Designing a minibinder for a Brix domain protein

A protein surface crowded with arginine and lysine is an awkward thing to bind. These side chains are long, flexible and comfortable in water, so a binder has to repay the cost of ordering and partly burying them while also fitting the nonpolar residues nearby. That is the problem posed here by a probable Brix domain-containing ribosomal biogenesis protein from the TACK group of archaea.

The target sequence, which may be one domain of the protein: MPLFITTSRRPTRRVRSFCKELSKVFPRAAYVNRGKMNLEEVLLEASARKAGYALIVNVRKGNPGRIDLYDVSLKKLKTSFVCLGVKLAREMGVTPSPLRNAAVMVEGEGKLEVLGRVLAEALDLPILKLEEQSYPNVYHSAVLLSPRRGYLGALNFLDLVSRKPVGPLIRVKCLLPVEDLDA

The starting binder, a helical design of 63 residues: MSERVEYLIEEMREILEEQGGSAEGRKEVYNIVKDHKFLFSSPEVRKELSPEILKILEEVESE

Backbone model:
């Protein structure tokens, strides 16, 4: 299922660049300018494009901040997480490249694994738990979630053959709980 | 009050403070409130909103 990627209204160039890089890494993703669309209109546009999920990147001090992921058909927030910071692929000297034969790979447990499961669902990718620091030979790319001291973890897009990044680096500060919204 | 709602309130407060009440900052907060209008409808949540944010919510509700 395709992933619909957009921003809050009035994004900065940096936030747009981040979303465009993501859309190049995820081969079934499309970046769409937010324009004047409200949330309901975003979800309708995503549905018209047959997207299963919508990823919305908000701005914080000119940078990617809170990122929300919605199930399009249910109009339901699946996860929300906060960026501590990002490093664009171009800032690492990398041209964003599509994932190929990929899996979501999670080091560790807990909230990072929860995020990994939701991302795997949204991207229509298998998910693996990395317990031995080895990558299965079957996969050529990874969406790698790695725990970090001081914040929840890092999200990397890697070519597993070259072991080089193929997309932006995302430092995830924390998840925001979703079920608390209906209390 | 949920942690997500608490985070959104703090996010909006910081935007207004950092931008010194600018039209751009106020518009950004307006858009957050509009996209999450349902989350701010309860009396418990409304009591936690600053006067500036509450005024913005009232504008959204009256459109």
């Amino acid at each position: 299922m395709p992933l619909f990627i957009t921003t809050s209204r009035r994004p900065t160039r940096r936030v747009r660049s981040f979303c465009k890089e993501l859309s190049k890494v995820f081969p079934r993703a499309a970046y769409v300018n937010r324009g004047k669309m409200n949330l309901e209109e975003v979800l309708l546009e995503a549905s018209a494009r047959k997207a299963g999920y919508a990823l919305i990147v908000n701005v914080r001090k000119g940078n990617p901040g809170r990122i929300d992921l919605y199930d399009v058909s249910l109009k339901k927030l699946k996860t929300s997480f906060v960026c501590l910071g990002v490093k664009l692929a171009r800032e690492m000297g990398v041209t964003p490249s599509p994932l190929r034969n990929a899996a979501v790979m999670v080091e560790g447990e807990g909230k990072l694994e929860v995020l990994g499961r939701v991302l795997a669902e949204a991207l229509d990718l298998p998910i693996l738990k990395l317990e031995e620091q080895s990558y299965p030979n079957v996969y050529h790319s990874a969406v790698l979630l790695s725990p970090r001291r001081g914040y929840l973890g890092a999200l990397n897009f890697l070519d597993l053959v070259s072991r080089k990044p193929v997309g932006p680096l995302i430092r995830v500060k924390c998840l925001l709980p979703v079920e608390d919204l209906d209390a | 009050m949920s942690e997500r709602v608490e985070y959104l309130i703090e996010e909006m407060r910081e935007i207004l403070e950092e931008q010194g009440g600018s039209a751009e900052g106020r518009k950004e907060v307006y858009n957050i409130v509009k996209d999450h209008k349902f989350l701010f409808s309860s009396p418990e949540v409304r009591k936690e909103l600053s006067p500036e944010i509450l005024k913005i919510l009232e504008e959204v509700e009256s459109e």

Structures and outcomes here are all model predictions, and experiments might show something different. Each mutant is made from the running best and compared with it, beginning with the starting binder, which the model cannot place reliably on the target.

1. L8D, in the binder's first helix, ranks lower than the start. Neither version has a dependable pose, so contacts cannot explain the result. Aspartate trades a nonpolar, helix-friendly side chain for a short, charged one, and a basic target does not automatically reward that trade.

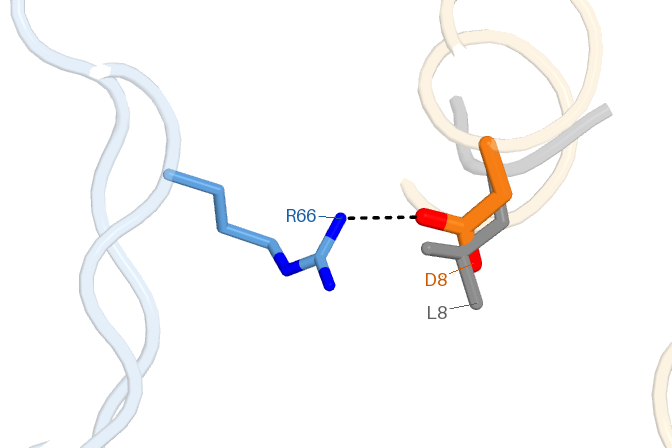
L8D with target Arg66, showing the old side chain in gray, the new one in orange and target residues in blue. Throughout, dashed lines are the polar contacts of just the one model drawn; the text goes by what most predictions agree on, which may be fewer bonds.

2. L8Y also weakens predicted binding, and the placement stays uncertain. With both a small acid and a large aromatic faring worse, leucine's shape or helical preference may matter here, though that is only an inference. The binder keeps Leu8.

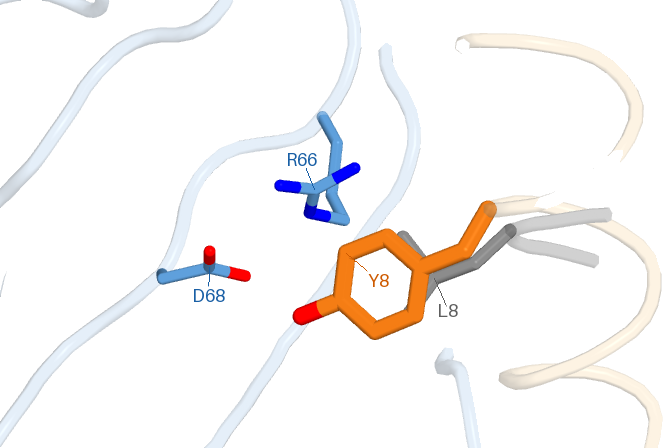
L8Y with target Arg66 and Asp68.

3. E18F, farther along the first helix, is less likely to bind, by the model. It exchanges a carboxylate that could pair with a basic residue for a hydrophobic ring. There is again no trustworthy interface in which to find the cause.

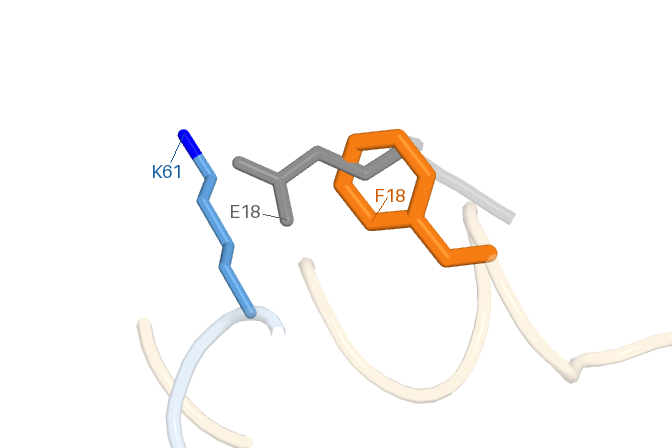
E18F with target Lys61.

4. Y7P leaves the ranking about where it was. A pose does emerge, with the proline resting against target Val82, but it brings no advantage. Proline tends to disrupt helices, and matching a poorly placed parent says little in its favor. The start remains the running best.

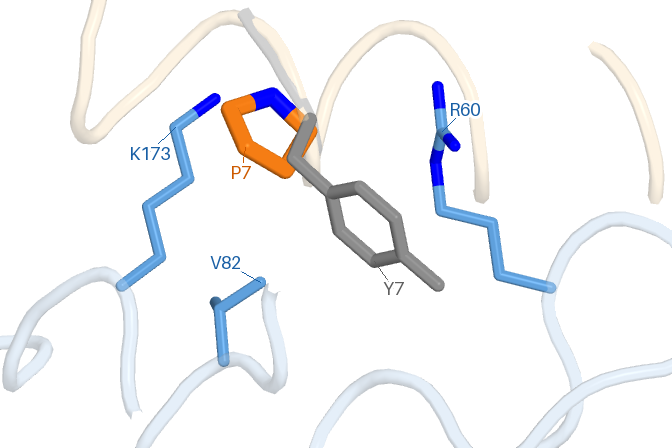
Y7P with target Arg60, Val82 and Lys173, the old binder overlaid on the new pose.

5. N31D, in the second helix, is expected to enhance affinity. Where the parent had no settled position, the binder now docks with Asp31 lying against target Arg9 and forming a salt bridge to it. Asparagine and aspartate are nearly the same shape, so the added charge probably makes the difference by giving this helix an anchor on a basic loop. This mutant becomes the running best.

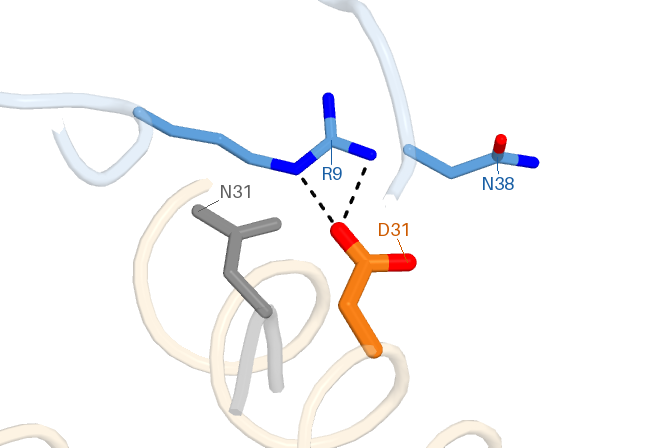
N31D with target Arg9 and Asn38.

6. K27S makes no real difference to predicted binding. Binder Lys27, a turn away from Asp31, sits close to the like charge of target Arg9, whereas serine only grazes target Arg10. Removing the apparent repulsion gains nothing, perhaps because a flexible lysine can already turn its charge toward water.

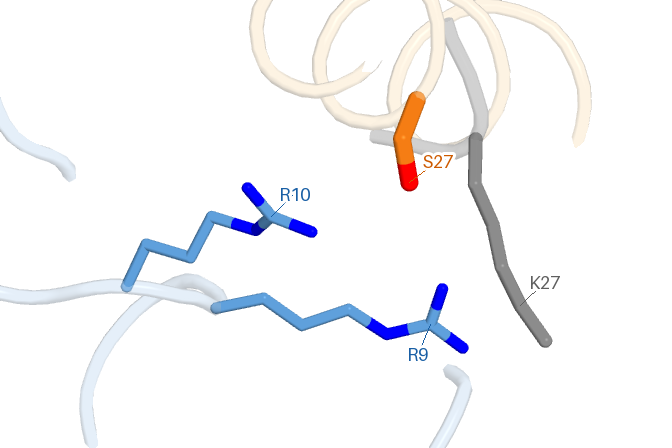
K27S with target Arg9 and Arg10.

7. K27E ranks level with the running best. The glutamate converts the like-charge approach to target Arg9 into a salt bridge, which looks attractive on paper. Since positive, neutral and negative side chains all perform alike, position 27 seems to contribute little, possibly because Asp31 already supplies Arg9 with a partner. Lys27 stays.

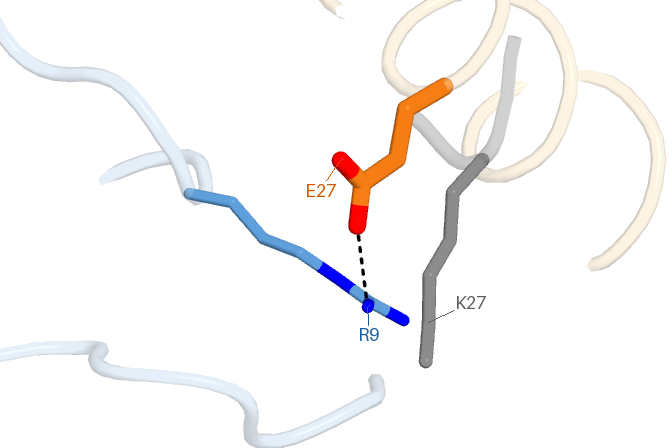
K27E with target Arg9.

8. With E14A, predicted affinity is essentially unchanged. Glu14, in the first helix, lies along target Arg60 and pairs with its charge. Alanine scarcely reaches that residue, and the hydrogen bond from binder Tyr7 to Arg60 disappears too. These polar contacts seem dispensable, or else alanine's strong helical preference offsets their loss. The edit is not kept.

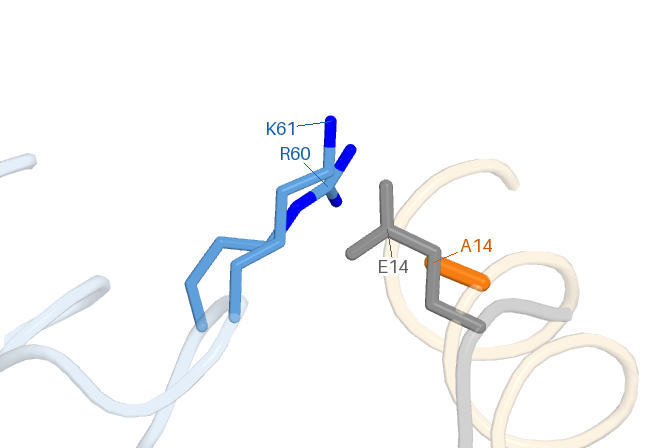
E14A with target Arg60 and Lys61.

9. Predicted binding is weaker for Y7T. In the running best, Tyr7 hydrogen-bonds to target Arg60 and lays its ring against target Arg66, Val82 and Leu176. With threonine, the model no longer settles on a pose. A short, branched side chain probably cannot cover that patch. Proline was tolerated here earlier, but in a parent with no established interface to lose.

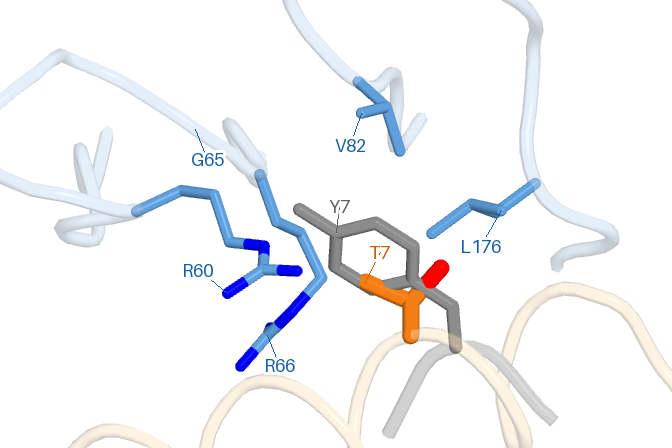
Y7T with target Arg60, Gly65, Arg66, Val82 and Leu176.

10. E11K is far less likely to bind, by the model. Glu11, a turn beyond Tyr7, forms a salt bridge with target Arg66, and with lysine in its place the docking becomes uncertain altogether. The reversal removes an attraction and presumably puts a repulsion in the same spot. Charge appears to matter much more here than at position 27, although this mutant cannot separate the two effects.

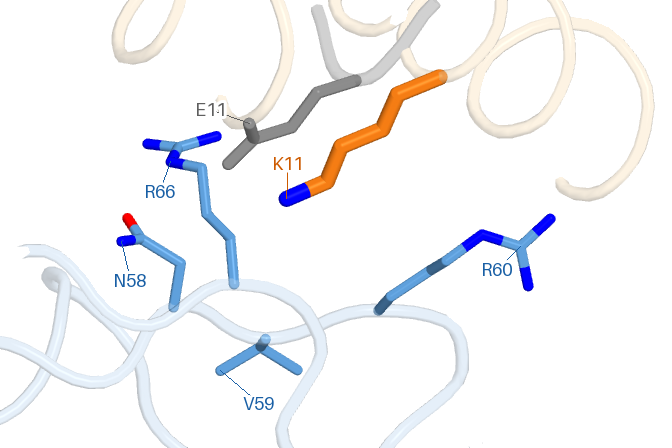
E11K with target Asn58, Val59, Arg60 and Arg66.

11. E28R, in the second helix, ranks far higher. Glu28 only brushes target Ser8, Arg9 and Arg10, while the arginine hydrogen-bonds to the backbone of target Val59. Its long side chain, tipped with hydrogen-bond donors, suits a backbone carbonyl that glutamate cannot satisfy. That fixed point of attachment plausibly outweighs both the extra positive charge and a new approach of binder Lys27 to target Arg10. The running best now carries E28R+N31D.

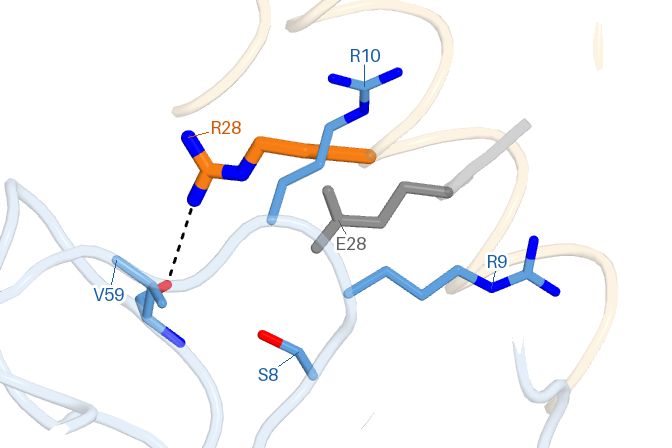
E28R with target Ser8, Arg9, Arg10 and Val59.

12. Y7H is expected to reduce affinity. Histidine still touches target Val82 and Leu176, but gives up tyrosine's contact with Arg66 and both its packing and its hydrogen bond at Arg60. Elsewhere, binder Arg4 moves from target Pro177 to Leu77, and binder Asp35 gains a salt bridge to target Arg34, without making up the deficit. As with threonine, the likely problem is that a smaller side chain covers less of the docked site.

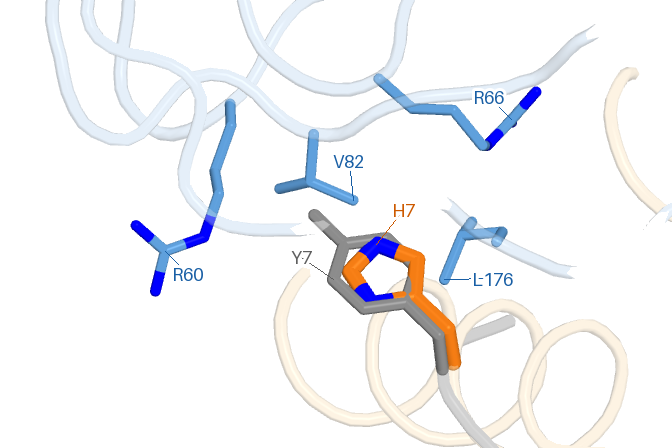
Y7H with target Arg60, Arg66, Val82 and Leu176.

13. R4Y, near the start of the first helix, makes predicted binding much stronger. Arg4 lies against target Leu176 and Pro177. Tyrosine nestles among target Asp68, Leu77, Ser80, Leu176, Val178 and Leu181, and hydrogen-bonds to Arg66 and Asp68. This largely nonpolar site with a polar edge seems well matched to a ring ending in a hydroxyl. The second helix adjusts too: Asp31 and Asp35 gain salt bridges to target Arg10 and Arg34 respectively, and Lys27 leans on Arg10 as binder Glu24 leaves it. Binder Tyr7 loses its hold on target Arg60, so that contact is evidently not essential. The new running best is R4Y+E28R+N31D.

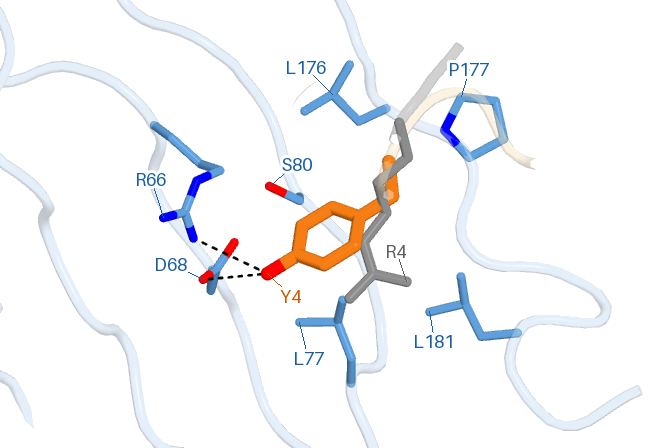
R4Y with target Arg66, Asp68, Leu77, Ser80, Leu176, Pro177 and Leu181.

14. K27Q has no appreciable effect on the ranking. Glutamine keeps lysine's contact with target Arg10 without the like charge, while binder Tyr4 loses touch with target Val178. Even in this more developed interface, position 27 appears indifferent to charge, and the lysine is retained.

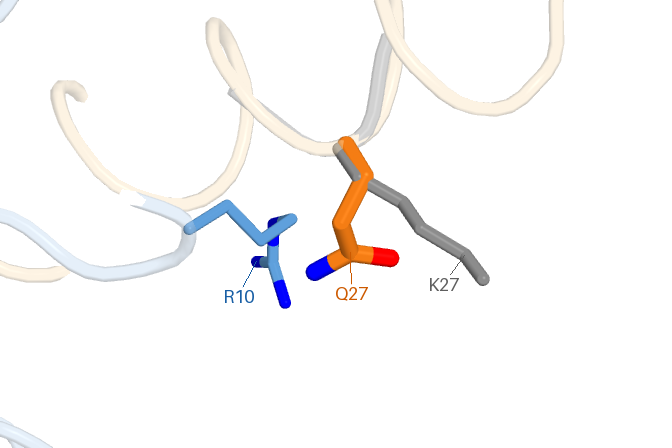
K27Q with target Arg10.

15. For Y4L, predicted binding is much weaker. Leucine contacts only target Cys174 and Leu176, and tyrosine's hydrogen bonds to Arg66 and Asp68 are gone. The pose shifts, separating binder Glu3 from target Pro177 and binder Lys27 and Asp31 from target Arg10, which binder Glu24 now touches. Hydrophobicity alone seems insufficient at position 4, though ring shape and hydroxyl are lost together and cannot be credited separately.

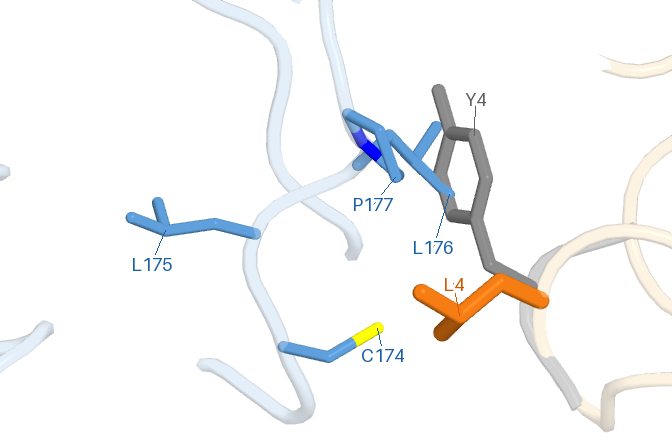
Y4L with target Cys174, Leu175, Leu176 and Pro177, the old binder overlaid on the new pose.

16. F38L, in the second helix, is about as likely to bind as the running best, by the model. Neither side chain makes lasting contact with the target, and the only change is that binder Tyr4 slips away from target Val178. A conservative swap outside the interface has little to act on, and Phe38 stays.

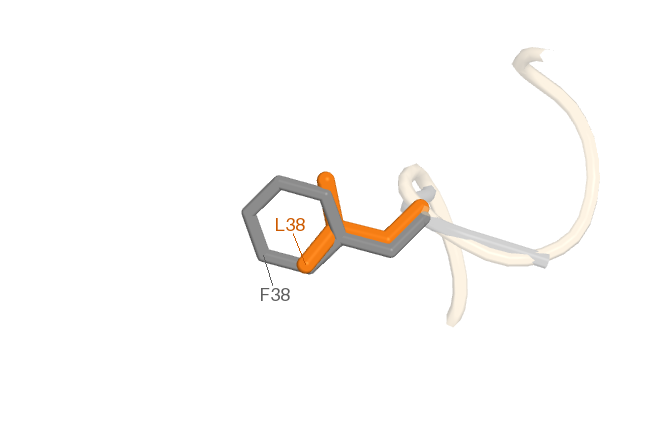
F38L, with no target residue near enough to be drawn.

17. Y4S ranks lower. The binder adopts a different pose, in which serine hydrogen-bonds to the backbone of target Leu175 and tyrosine's site is vacated. A hydroxyl on so short a side chain apparently cannot stand in for one carried on a ring. The penalty is smaller than for leucine, but the poses differ, so the contacts do not say why.

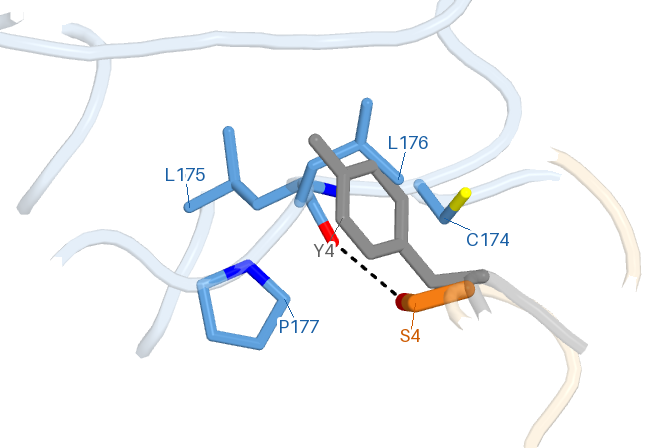
Y4S with target Cys174, Leu175, Leu176 and Pro177, the old binder overlaid on the new pose.

The best design overall is R4Y+E28R+N31D, which ranks far above the start and has a confidently predicted interface.

Its sequence: MSEYVEYLIEEMREILEEQGGSAEGRKRVYDIVKDHKFLFSSPEVRKELSPEILKILEEVESE

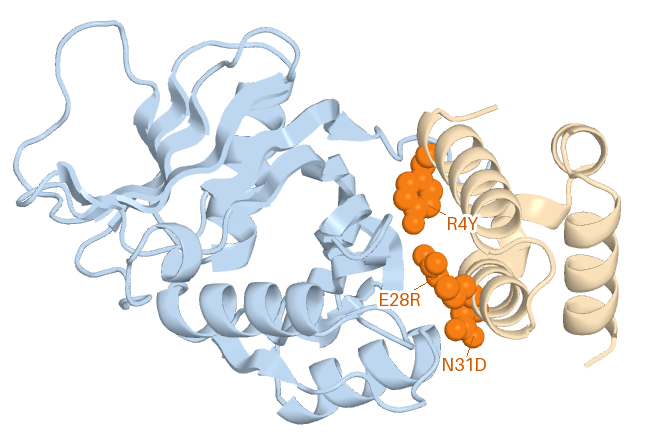
The final complex, with the target in pale blue, the binder in pale orange and the side chains that differ from the start as orange spheres.

The predictions favor a binder that grips this target with two helices. On the first, they favor tyrosine at position 4, filling the site around target Leu77, Leu176 and Leu181 while bonding to Arg66 and Asp68. They also favor a large aromatic side chain at 7, over target Val82 and Leu176, and an acid at 11 facing Arg66. Binder Leu8 and Glu18, which in the final model rest against target Arg66 and Lys61 respectively, are best left as they are.

On the second helix, the predictions favor a long hydrogen-bond donor, arginine, at 28 to reach the backbone of target Val59, and an acid at 31 for target Arg9 and Arg10. Binder Asp35 adds a salt bridge to target Arg34, though its value is untested. Positions 14, 27 and 38 tolerate the substitutions tried.

The things to avoid are smaller side chains at 4 or 7 in the docked binder, a positive charge at 11, and adding acids simply because the target is basic. In these models, a charged side chain pays off only where it meets a suitable partner.